Target, a bacterial KTSC domain-containing protein (possibly just one domain of it): MIMQPVASSNLVSVGYDDSVNTLYIQFRNGTYKYYNVPNNVYRGLLNAPSKGRYHDAFIKNRYQYSRA

Starting binder, a 126-residue nanobody: QVQLVESGGGLVQAGGSLRLSCAASGRYFEFYGMGWFRQAPGKEREIVGAIRAFKDRTYYADSVRGRVTISRDYAQNTVYLQMNSLKPEDTAVYYCAAGPYFIDLDRVKRSDFDYWGQGTQVTVSS

Backbone model:
């Protein structure tokens, strides 16, 4: 799994592990793992012009997470 | 949560045109992919077409390709289905659908959509 840089004021890079449906988001202050995230949600995040707003709307309060 | 309300259905003669509208309420409309489905009596609900969020990439089912156009107005939170050259077999209830997922335009599925409108009837007479 490889982290790819993204254009965002809040997110630095993202990665996704298809084998365990785990989304990785690197913020400026740390990296978080989000569990049981479907692939099409990860692709929705990549498609969004404002990735921070997408994260707030559809990821942050929907999936369990821990600090990586 | 988003609520979807279709309008613009009605009776139209074969060969005619009709424009359906789907008004979305709720937050984050710009992030939703949108779709149009239809269901004729005694048949399963089938895809008519879909449009991805942001880049407005579209898919149309073969049965309607070349006769329909989906567009969206982000300022009005509305998606349109323009239907031209209508045929009696286009008679159905038309449903608007929405979801925050990336839509594979090669394989648009009902599971790409979480929210559905109540539908608007289109009747095409000979």
């Amino acid at each position: 799994m490889i982290m790819q840089p993204v254009a965002s004021s809040n997110l630095v890079s993202v990665g996704y592990d298809d084998s365990v449906n785990t989304l990785y988001i690197q913020f400026r202050n740390g990296t978080y793992k989000y569990y049981n995230v479907p692939n099409n949600v990860y692709r929705g995040l990549l498609n969004a012009p404002s990735k921070g707003r997408y994260h707030d709307a559809f990821i942050k309060n929907r999936y369990q997470y821990s600090r990586a | 949560q988003v609520q979807l309300v279709e309008s613009g259905g009605g009776l139209v003669q074969a060969g005619g045109s009709l424009r359906l509208s789907c008004a979305a309420s709720g937050r984050y409309f710009e992030f939703y992919g949108m779709g149009w489905f239809r269901q004729a009596p005694g048949k399963e609900r089938e895809i008519v077409g879909a449009i991805r969020a942001f880049k407005d990439r579209t898919y149309y089912a073969d049965s309607v390709r070349g006769r329909v156009t989906i567009s969206r107005d982000y300022a009005q939170n509305t998606v349109y289905l323009q239907m031209n050259s209508l045929k009696p077999e286009d008679t159905a209830v038309y449903y608007c659908a929405a979801g925050p997922y990336f839509i594979d335009l090669d394989r648009v599925k009902r599971s790409d959509f979480d929210y559905w409108g109540q539908g608007t009837q289109v009747t095409v007479s000979s």

The site is mostly helical, taking in target Asn40, Val41, Arg43, Gly44, Asn47, Arg53, Tyr54, Asp56, Ala57 and Phe58, with Ala48, Pro49, Arg62 and Tyr63 in loops. Numbering runs straight along each chain, without an antibody scheme. The structures and all effects on binding are computed predictions, not measurements. Each step mutates the nanobody and is compared with the baseline, meaning the best design so far.

Step 1 changes proline 100 to threonine in CDR3. The proline rests against target Phe58, and its backbone hydrogen bonds to target Tyr54. I'd call threonine a predicted loser for binding. No reliable pose emerges, so I can only guess that a small polar side chain suits this aromatic surface poorly.

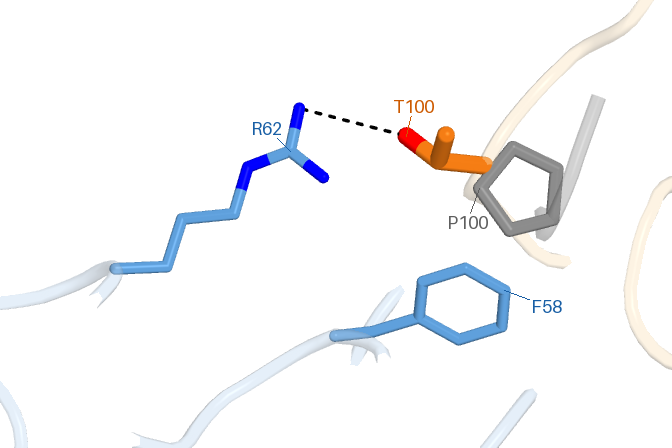
Proline 100 to threonine near target Phe58 and Arg62, with the old side chain gray, the new one orange and target residues blue. Each close-up shows one of several predicted models, with close polar atoms joined by dashes; the text follows the consensus of the predictions, so the two can differ.

Step 2 combines glutamate 30 to aspartate in CDR1 with aspartate 104 to valine in CDR3. Glu30 forms a salt bridge with target Arg53, while Asp104 only grazes target Arg43. The pair classifies as affinity-reducing in the prediction, and the binder cannot be placed with confidence. Both mutations alter an acid near an arginine, and either could be responsible.

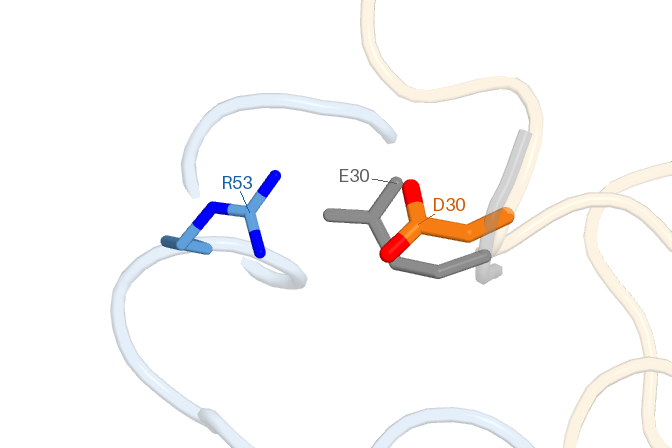
Glutamate 30 to aspartate, with target Arg53.

Step 3 tries proline 100 to arginine, again at the contact with target Phe58 and Tyr54. Once arginine is in, predicted affinity is lower, with no dependable pose. A long cation may fit badly on a nonpolar patch with target Arg62 nearby.

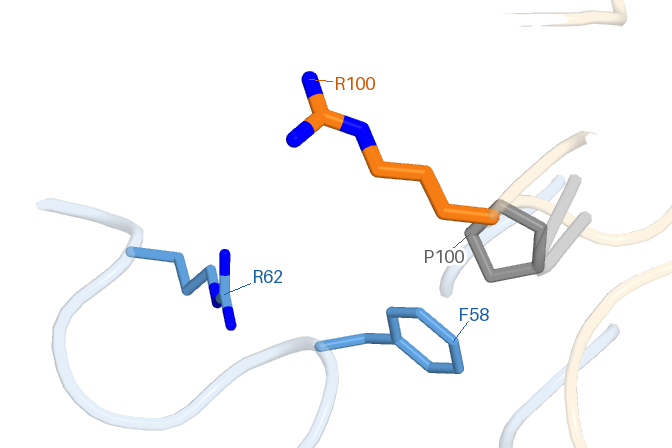
Proline 100 to arginine, with target Phe58 and Arg62.

Step 4 makes phenylalanine 31 to leucine in CDR1 and tyrosine 101 to glycine in CDR3. Phe31 lies against target Ala48, Arg53, Tyr54 and Phe58, and Tyr101 against target Asn40 and Val41. I'd call this pair a predicted winner, and it becomes the baseline.

Leu31 keeps target Arg53 and Phe58, while Gly101 just brushes target Tyr54 and Phe58. Binder Tyr28 gains packing and a hydrogen bond with target Asp56, and binder Phe54 reaches target Tyr54. The backbone hydrogen bonds from binder Pro100 to target Tyr54 and binder Phe102 to target Asn40 disappear. Removing bulk may let the loops settle differently, but neither mutation can claim the credit alone.

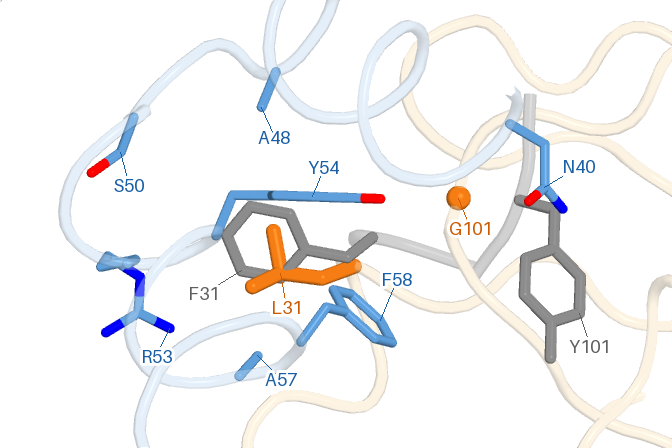
Phenylalanine 31 to leucine and tyrosine 101 to glycine, with target Asn40, Ala48, Ser50, Arg53, Tyr54, Ala57 and Phe58.

Step 5 is glutamate 30 to aspartate by itself, shortening the acid paired with target Arg53. Its predicted class is affinity-neutral, so Glu30 stays. Aspartate makes the same salt bridge, probably because the flexible arginine can meet either length. That casts suspicion on Val104 in step 2, although the baseline has since changed.

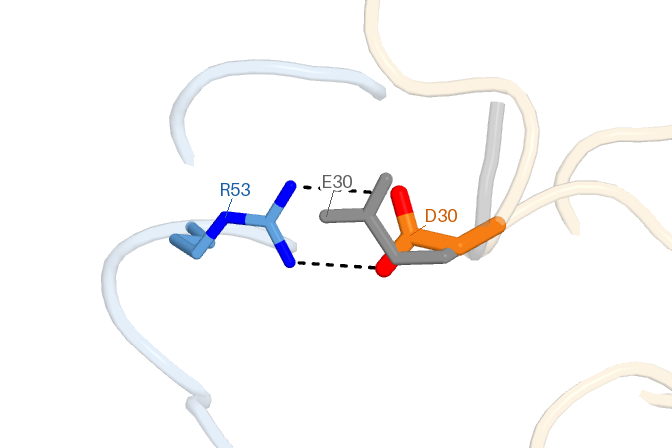
Glutamate 30 to aspartate, beside target Arg53.

Step 6 pairs glycine 101 to alanine with tyrosine 115 to lysine, both in CDR3. Gly101 skims target Tyr54 and Phe58, and on this baseline Tyr115 hydrogen bonds to target Arg62. With both in place, expected affinity drops. Ala101 only brushes target Tyr54, and Lys115 has no lasting contact. The cost could be the missing hydrogen bond or a less accommodating backbone at 101.

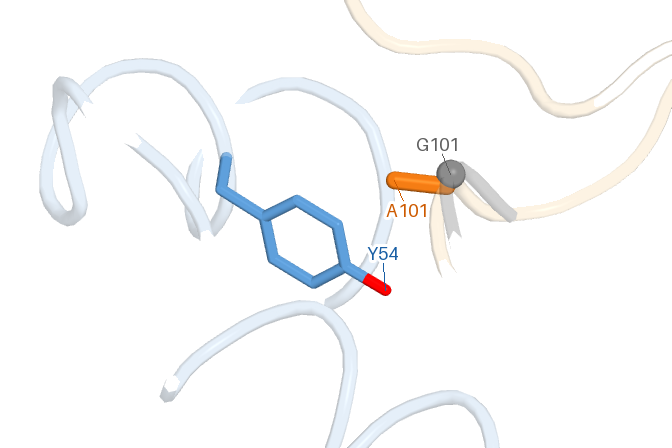
Glycine 101 to alanine, with target Tyr54.

Step 7 changes only tyrosine 115 to arginine, replacing that same partner of target Arg62. I'd call it about neutral for predicted binding, and the baseline holds. Arg115 sits near the like charge of target Arg62, and binder Pro100 loses contact with target Phe58. The contacts don't explain this tolerance, but it suggests the hydrogen bond is dispensable and makes Ala101 the likelier problem in step 6.

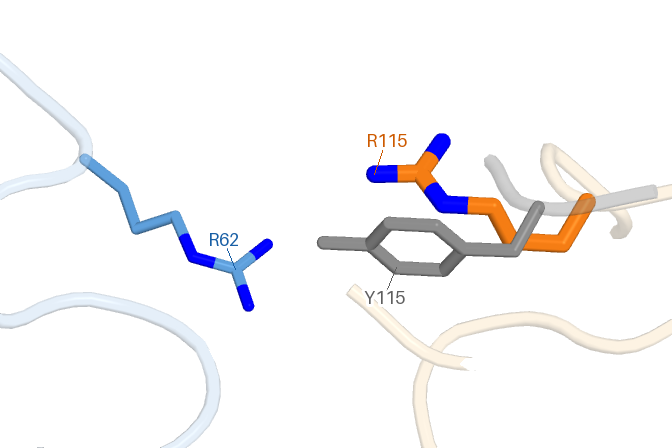
Tyrosine 115 to arginine, with target Arg62.

Step 8 takes isoleucine 103 to methionine and aspartate 112 to tyrosine, both in CDR3. Ile103 has no persistent target contact, and Asp112 hardly reaches target Asn40. The predicted classification is affinity-neutral, and neither is kept. Met103 stays off the target, while Tyr112 now lies against target Asn40. Either that contact is worth little here or the methionine offsets it.

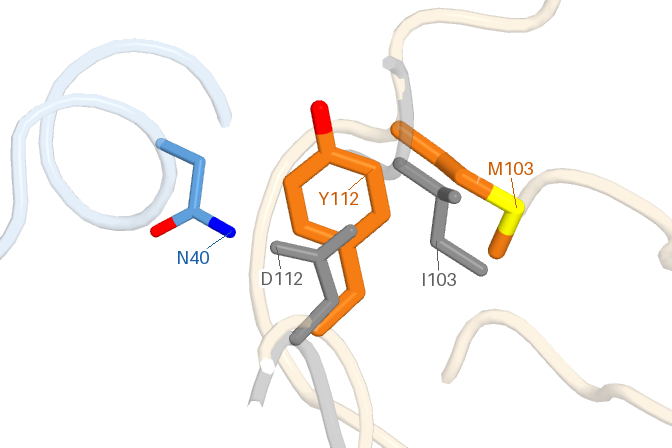
Aspartate 112 to tyrosine and isoleucine 103 to methionine, with target Asn40.

Step 9 makes phenylalanine 54 to valine in CDR2 and glycine 101 to isoleucine. Binder Phe54 covers target Asn47, Ala48, Pro49 and Tyr54, while Gly101 lightly touches target Tyr54 and Phe58. Once both are in, predicted affinity is far lower, and no convincing pose remains. Valine may be too short to cover the patch, isoleucine may crowd the loop, or both.

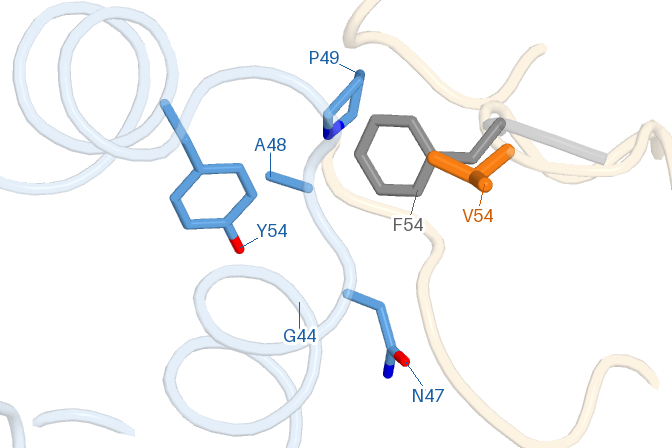
Phenylalanine 54 to valine, with target Gly44, Asn47, Ala48, Pro49 and Tyr54.

Step 10 brings tyrosine 28 to phenylalanine in CDR1 and aspartate 112 to serine. Tyr28 lies along target Arg53, Asp56 and Ala57 and hydrogen bonds to Asp56, while Asp112 grazes target Asn40. I'd call the combination a loser for modelled binding.

Phe28 keeps target Arg53 and Ala57 but lets go of Asp56, and Ser112 makes no steady contact. Binder Phe102 picks up target Gly44, and binder Arg52 comes near the like charge of target Arg43. Losing the tyrosine hydroxyl is a plausible cause, though it isn't isolated.

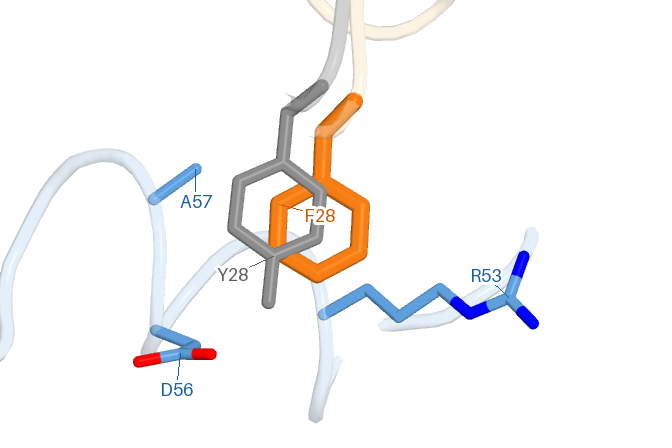
Tyrosine 28 to phenylalanine, with target Arg53, Asp56 and Ala57.

Step 11 is tyrosine 32 to glycine in CDR1 plus aspartate 114 to asparagine in CDR3. Tyr32 leans on target Phe58. Asp114, salt-bridged to target Arg62 in the starting design, has no stable contact on this baseline. The prediction classes the pair as strongly affinity-reducing, with no trustworthy pose. I suspect the loss of an entire ring beside target Phe58, though removing the charge may contribute.

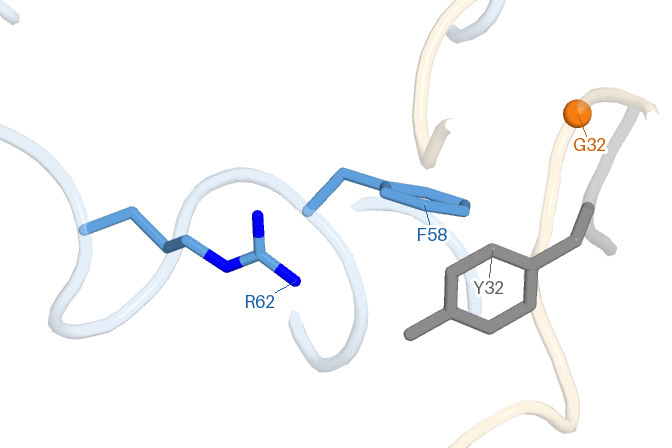
Tyrosine 32 to glycine, with the variant overlaid on the earlier design's pose and target Phe58 and Arg62 shown.

Step 12 combines tyrosine 28 to histidine with aspartate 114 to glutamine. Tyr28 meets target Arg53, Asp56 and Ala57, while Asp114 has no steady partner. With these in the sequence, computed affinity falls and the pose becomes uncertain. Histidine's smaller ring may not reproduce the tyrosine's reach. However, steps 11 and 12 both remove the acid at 114, so I can't dismiss a role for it.

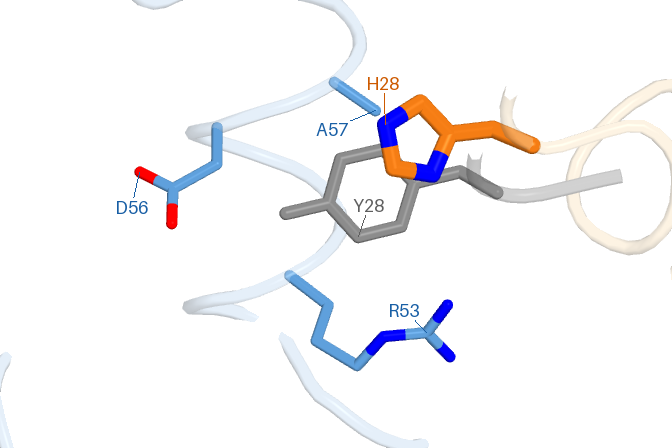
Tyrosine 28 to histidine, with target Arg53, Asp56 and Ala57.

Step 13 returns leucine 31 to phenylalanine and changes phenylalanine 102 to leucine in CDR3. Leu31 contacts target Arg53 and Phe58, and Phe102 rests on target Arg43. I'd call this a predicted loser, again without a reliable placement. An aromatic face can lie along an arginine in a way leucine cannot, but the restored bulk at 31 could also be the trouble.

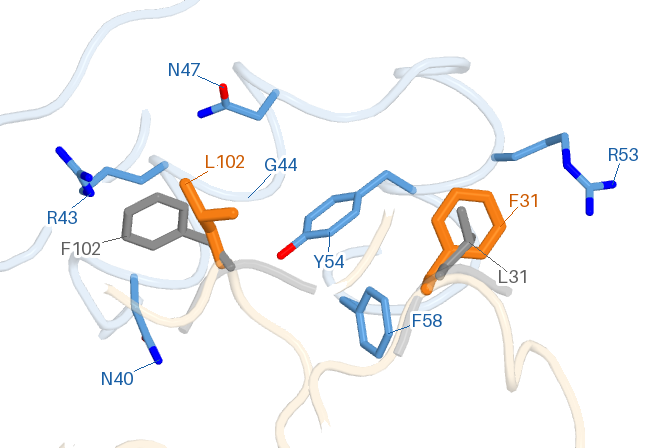
Leucine 31 to phenylalanine and phenylalanine 102 to leucine, with target Asn40, Arg43, Gly44, Asn47, Arg53, Tyr54 and Phe58.

Step 14 pairs arginine 52 to glutamine in CDR2 with aspartate 112 to tyrosine. Arg52 holds no steady target contact, and Asp112 just reaches target Asn40. This one classifies as affinity-enhancing in the prediction, and both mutations enter the baseline.

Gln52 stays clear of the target. Tyr112 lies against target Asn40, and binder Phe102 gains packing and a backbone hydrogen bond with that same asparagine. Since Tyr112 gave no net gain alongside Met103, Gln52 may matter, perhaps by removing positive charge near an arginine-rich surface. Neither is tested alone.

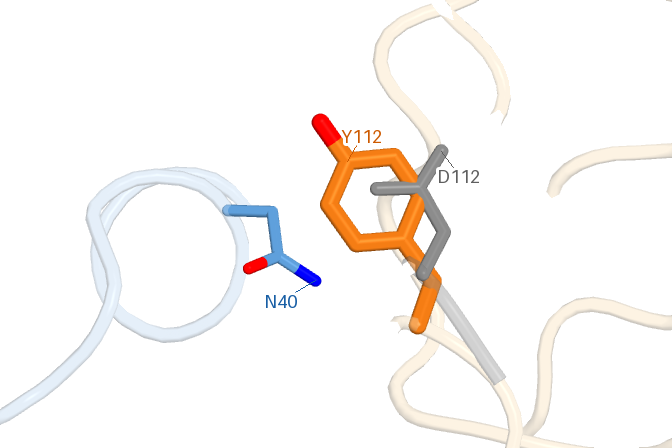
Aspartate 112 to tyrosine, with target Asn40.

Step 15 isolates aspartate 104 to valine, at a position with no consistent target contact on this baseline. Once valine is in, expected affinity is lower. It makes no contact either, but the backbone hydrogen bond from binder Phe102 to target Asn40 is lost. Asp104 may support the loop's shape or offer a favorable charge near target Arg43, and either would fit step 2.

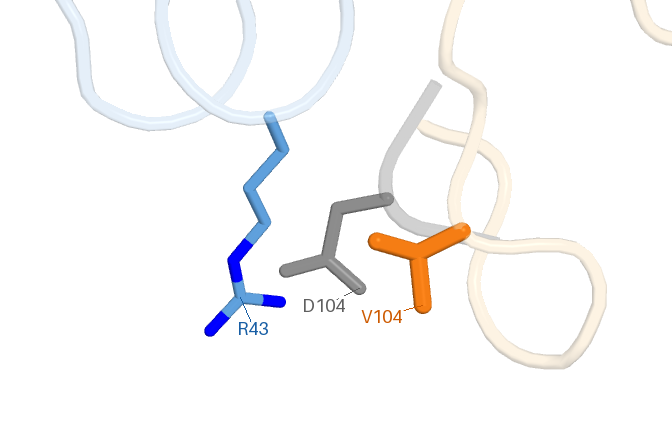
Aspartate 104 to valine, with target Arg43.

Step 16 makes phenylalanine 54 to leucine and tyrosine 112 to phenylalanine. Binder Phe54 now spans target Gly44, Asn47, Ala48, Pro49 and Tyr54, and Tyr112 sits on target Asn40. I'd call the pair a heavy loser for predicted binding.

Leu54 retains only target Pro49, while Phe112 still meets target Asn40. Binder Phe102 gains target Asn47 but loses its packing and hydrogen bond with Asn40. Together with step 9, this suggests that position 54 needs a broad ring, although both tests include another mutation.

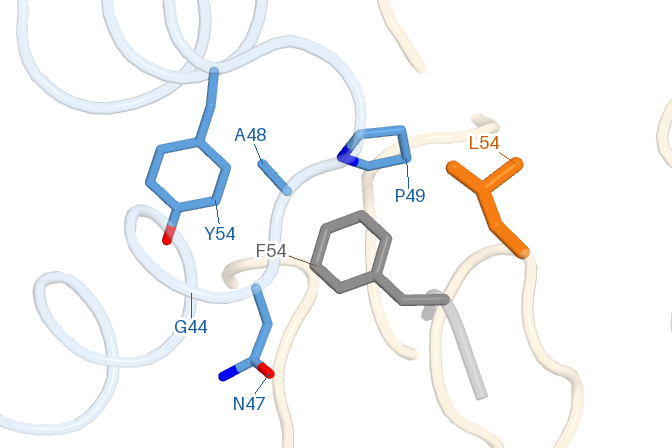
Phenylalanine 54 to leucine, with target Gly44, Asn47, Ala48, Pro49 and Tyr54.

Step 17 changes just tyrosine 28 to leucine, at the contact with target Arg53, Asp56 and Ala57. Its predicted class is strongly affinity-reducing. Leu28 merely grazes target Arg53 and Ala57. Farther away, binder Phe54 loses target Tyr54, and binder Phe102 loses its hold on target Asn40. Tyrosine's long, polar-tipped ring seems to steady the whole pose, which also fits the phenylalanine and histidine variants.

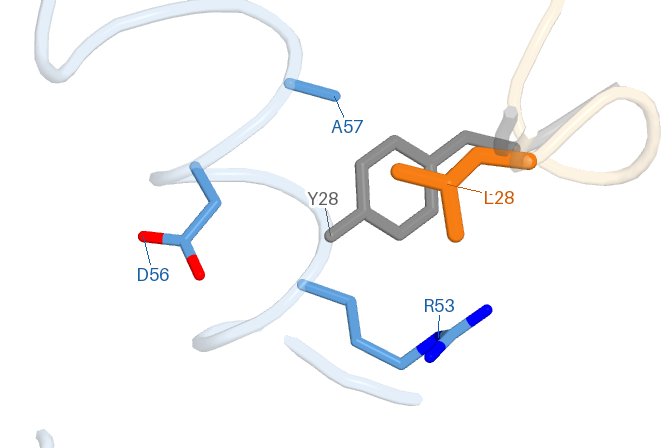
Tyrosine 28 to leucine, with target Arg53, Asp56 and Ala57.

Step 18 is proline 100 to isoleucine, where the proline now touches target Val41 and Phe58. Once isoleucine is in, predicted affinity is much higher, and this becomes the baseline.

Ile100 keeps both contacts, reaches target Arg62 and restores the backbone hydrogen bond to target Tyr54. Binder Phe102 regains its backbone-to-backbone bond with target Asn40 and packs against target Asn47. In exchange, binder Tyr28 stops packing on target Asp56, binder Phe54 leaves target Tyr54, and binder Arg27 approaches the like charge of target Arg53. Isoleucine probably fills this nonpolar patch better than proline. Polar threonine and charged arginine would suit it less, though they were tried on the starting design.

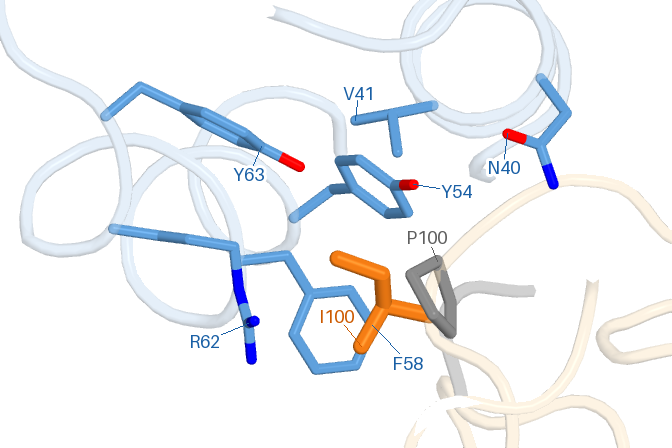
Proline 100 to isoleucine, with target Asn40, Val41, Tyr54, Phe58, Arg62 and Tyr63.

Step 19 combines glycine 101 to arginine with phenylalanine 102 to methionine. Gly101 skims target Asn40, Val41 and Tyr54. Phe102 lies against target Asn40, Arg43 and Asn47, with its backbone hydrogen bonded to Asn40. I'd call this a big loser in the prediction.

Arg101 meets target Pro38 and Asn40. Met102 keeps the packing partners and the backbone-to-backbone bond, but loses the other hydrogen bond to target Asn40. Binder Phe54 regains target Tyr54, while binder Tyr115 loses its bond to target Arg62. Added bulk and charge at 101 may displace the loop, or methionine may be a poor substitute for the ring.

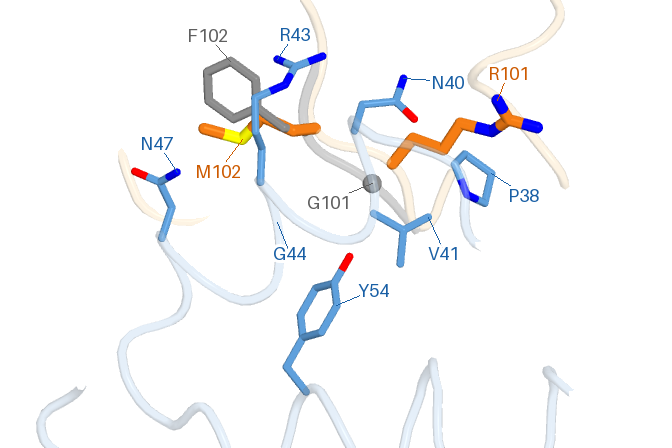
Phenylalanine 102 to methionine and glycine 101 to arginine, with target Pro38, Asn40, Val41, Arg43, Gly44, Asn47 and Tyr54.

The best design overall comes from step 18 and carries Leu31, Gln52, Ile100, Gly101 and Tyr112. Its modelled interface is confident, and it is predicted to bind far better than the start.

Final sequence: QVQLVESGGGLVQAGGSLRLSCAASGRYFELYGMGWFRQAPGKEREIVGAIQAFKDRTYYADSVRGRVTISRDYAQNTVYLQMNSLKPEDTAVYYCAAGIGFIDLDRVKRSYFDYWGQGTQVTVSS

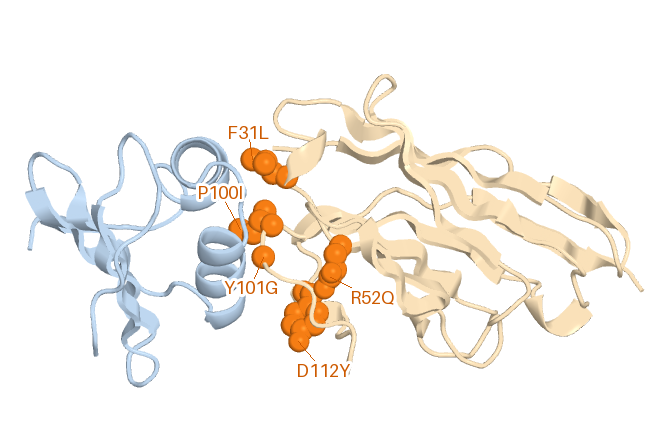
The whole final complex, with the target pale blue, the binder pale orange and side chains that differ from the start as orange spheres.

For this target, the predictions favor a nonpolar center around target Val41 and Phe58. Isoleucine at binder position 100 has the clearest support, with Leu31 and Tyr32 also against target Phe58. They favor tyrosine at binder 28 along target Arg53 and Ala57. With less certainty, because the mutations came in pairs, they favor phenylalanine at binder 54 over target Asn47 to Pro49, and glycine at 101 followed by phenylalanine at 102, whose backbone bonds to target Asn40. Tyr112 on that asparagine is favored in combination with neutral Gln52.

At the edges, either acid serves at binder 30 opposite target Arg53. Asp104, which ends up salt-bridged to target Arg43, is worth keeping, while position 115 tolerates arginine. The predictions argue for avoiding polar or charged side chains at 100, larger replacements for Gly101, valine at 104, and smaller or nonaromatic substitutes for the rings at 28, 32, 54 and 102.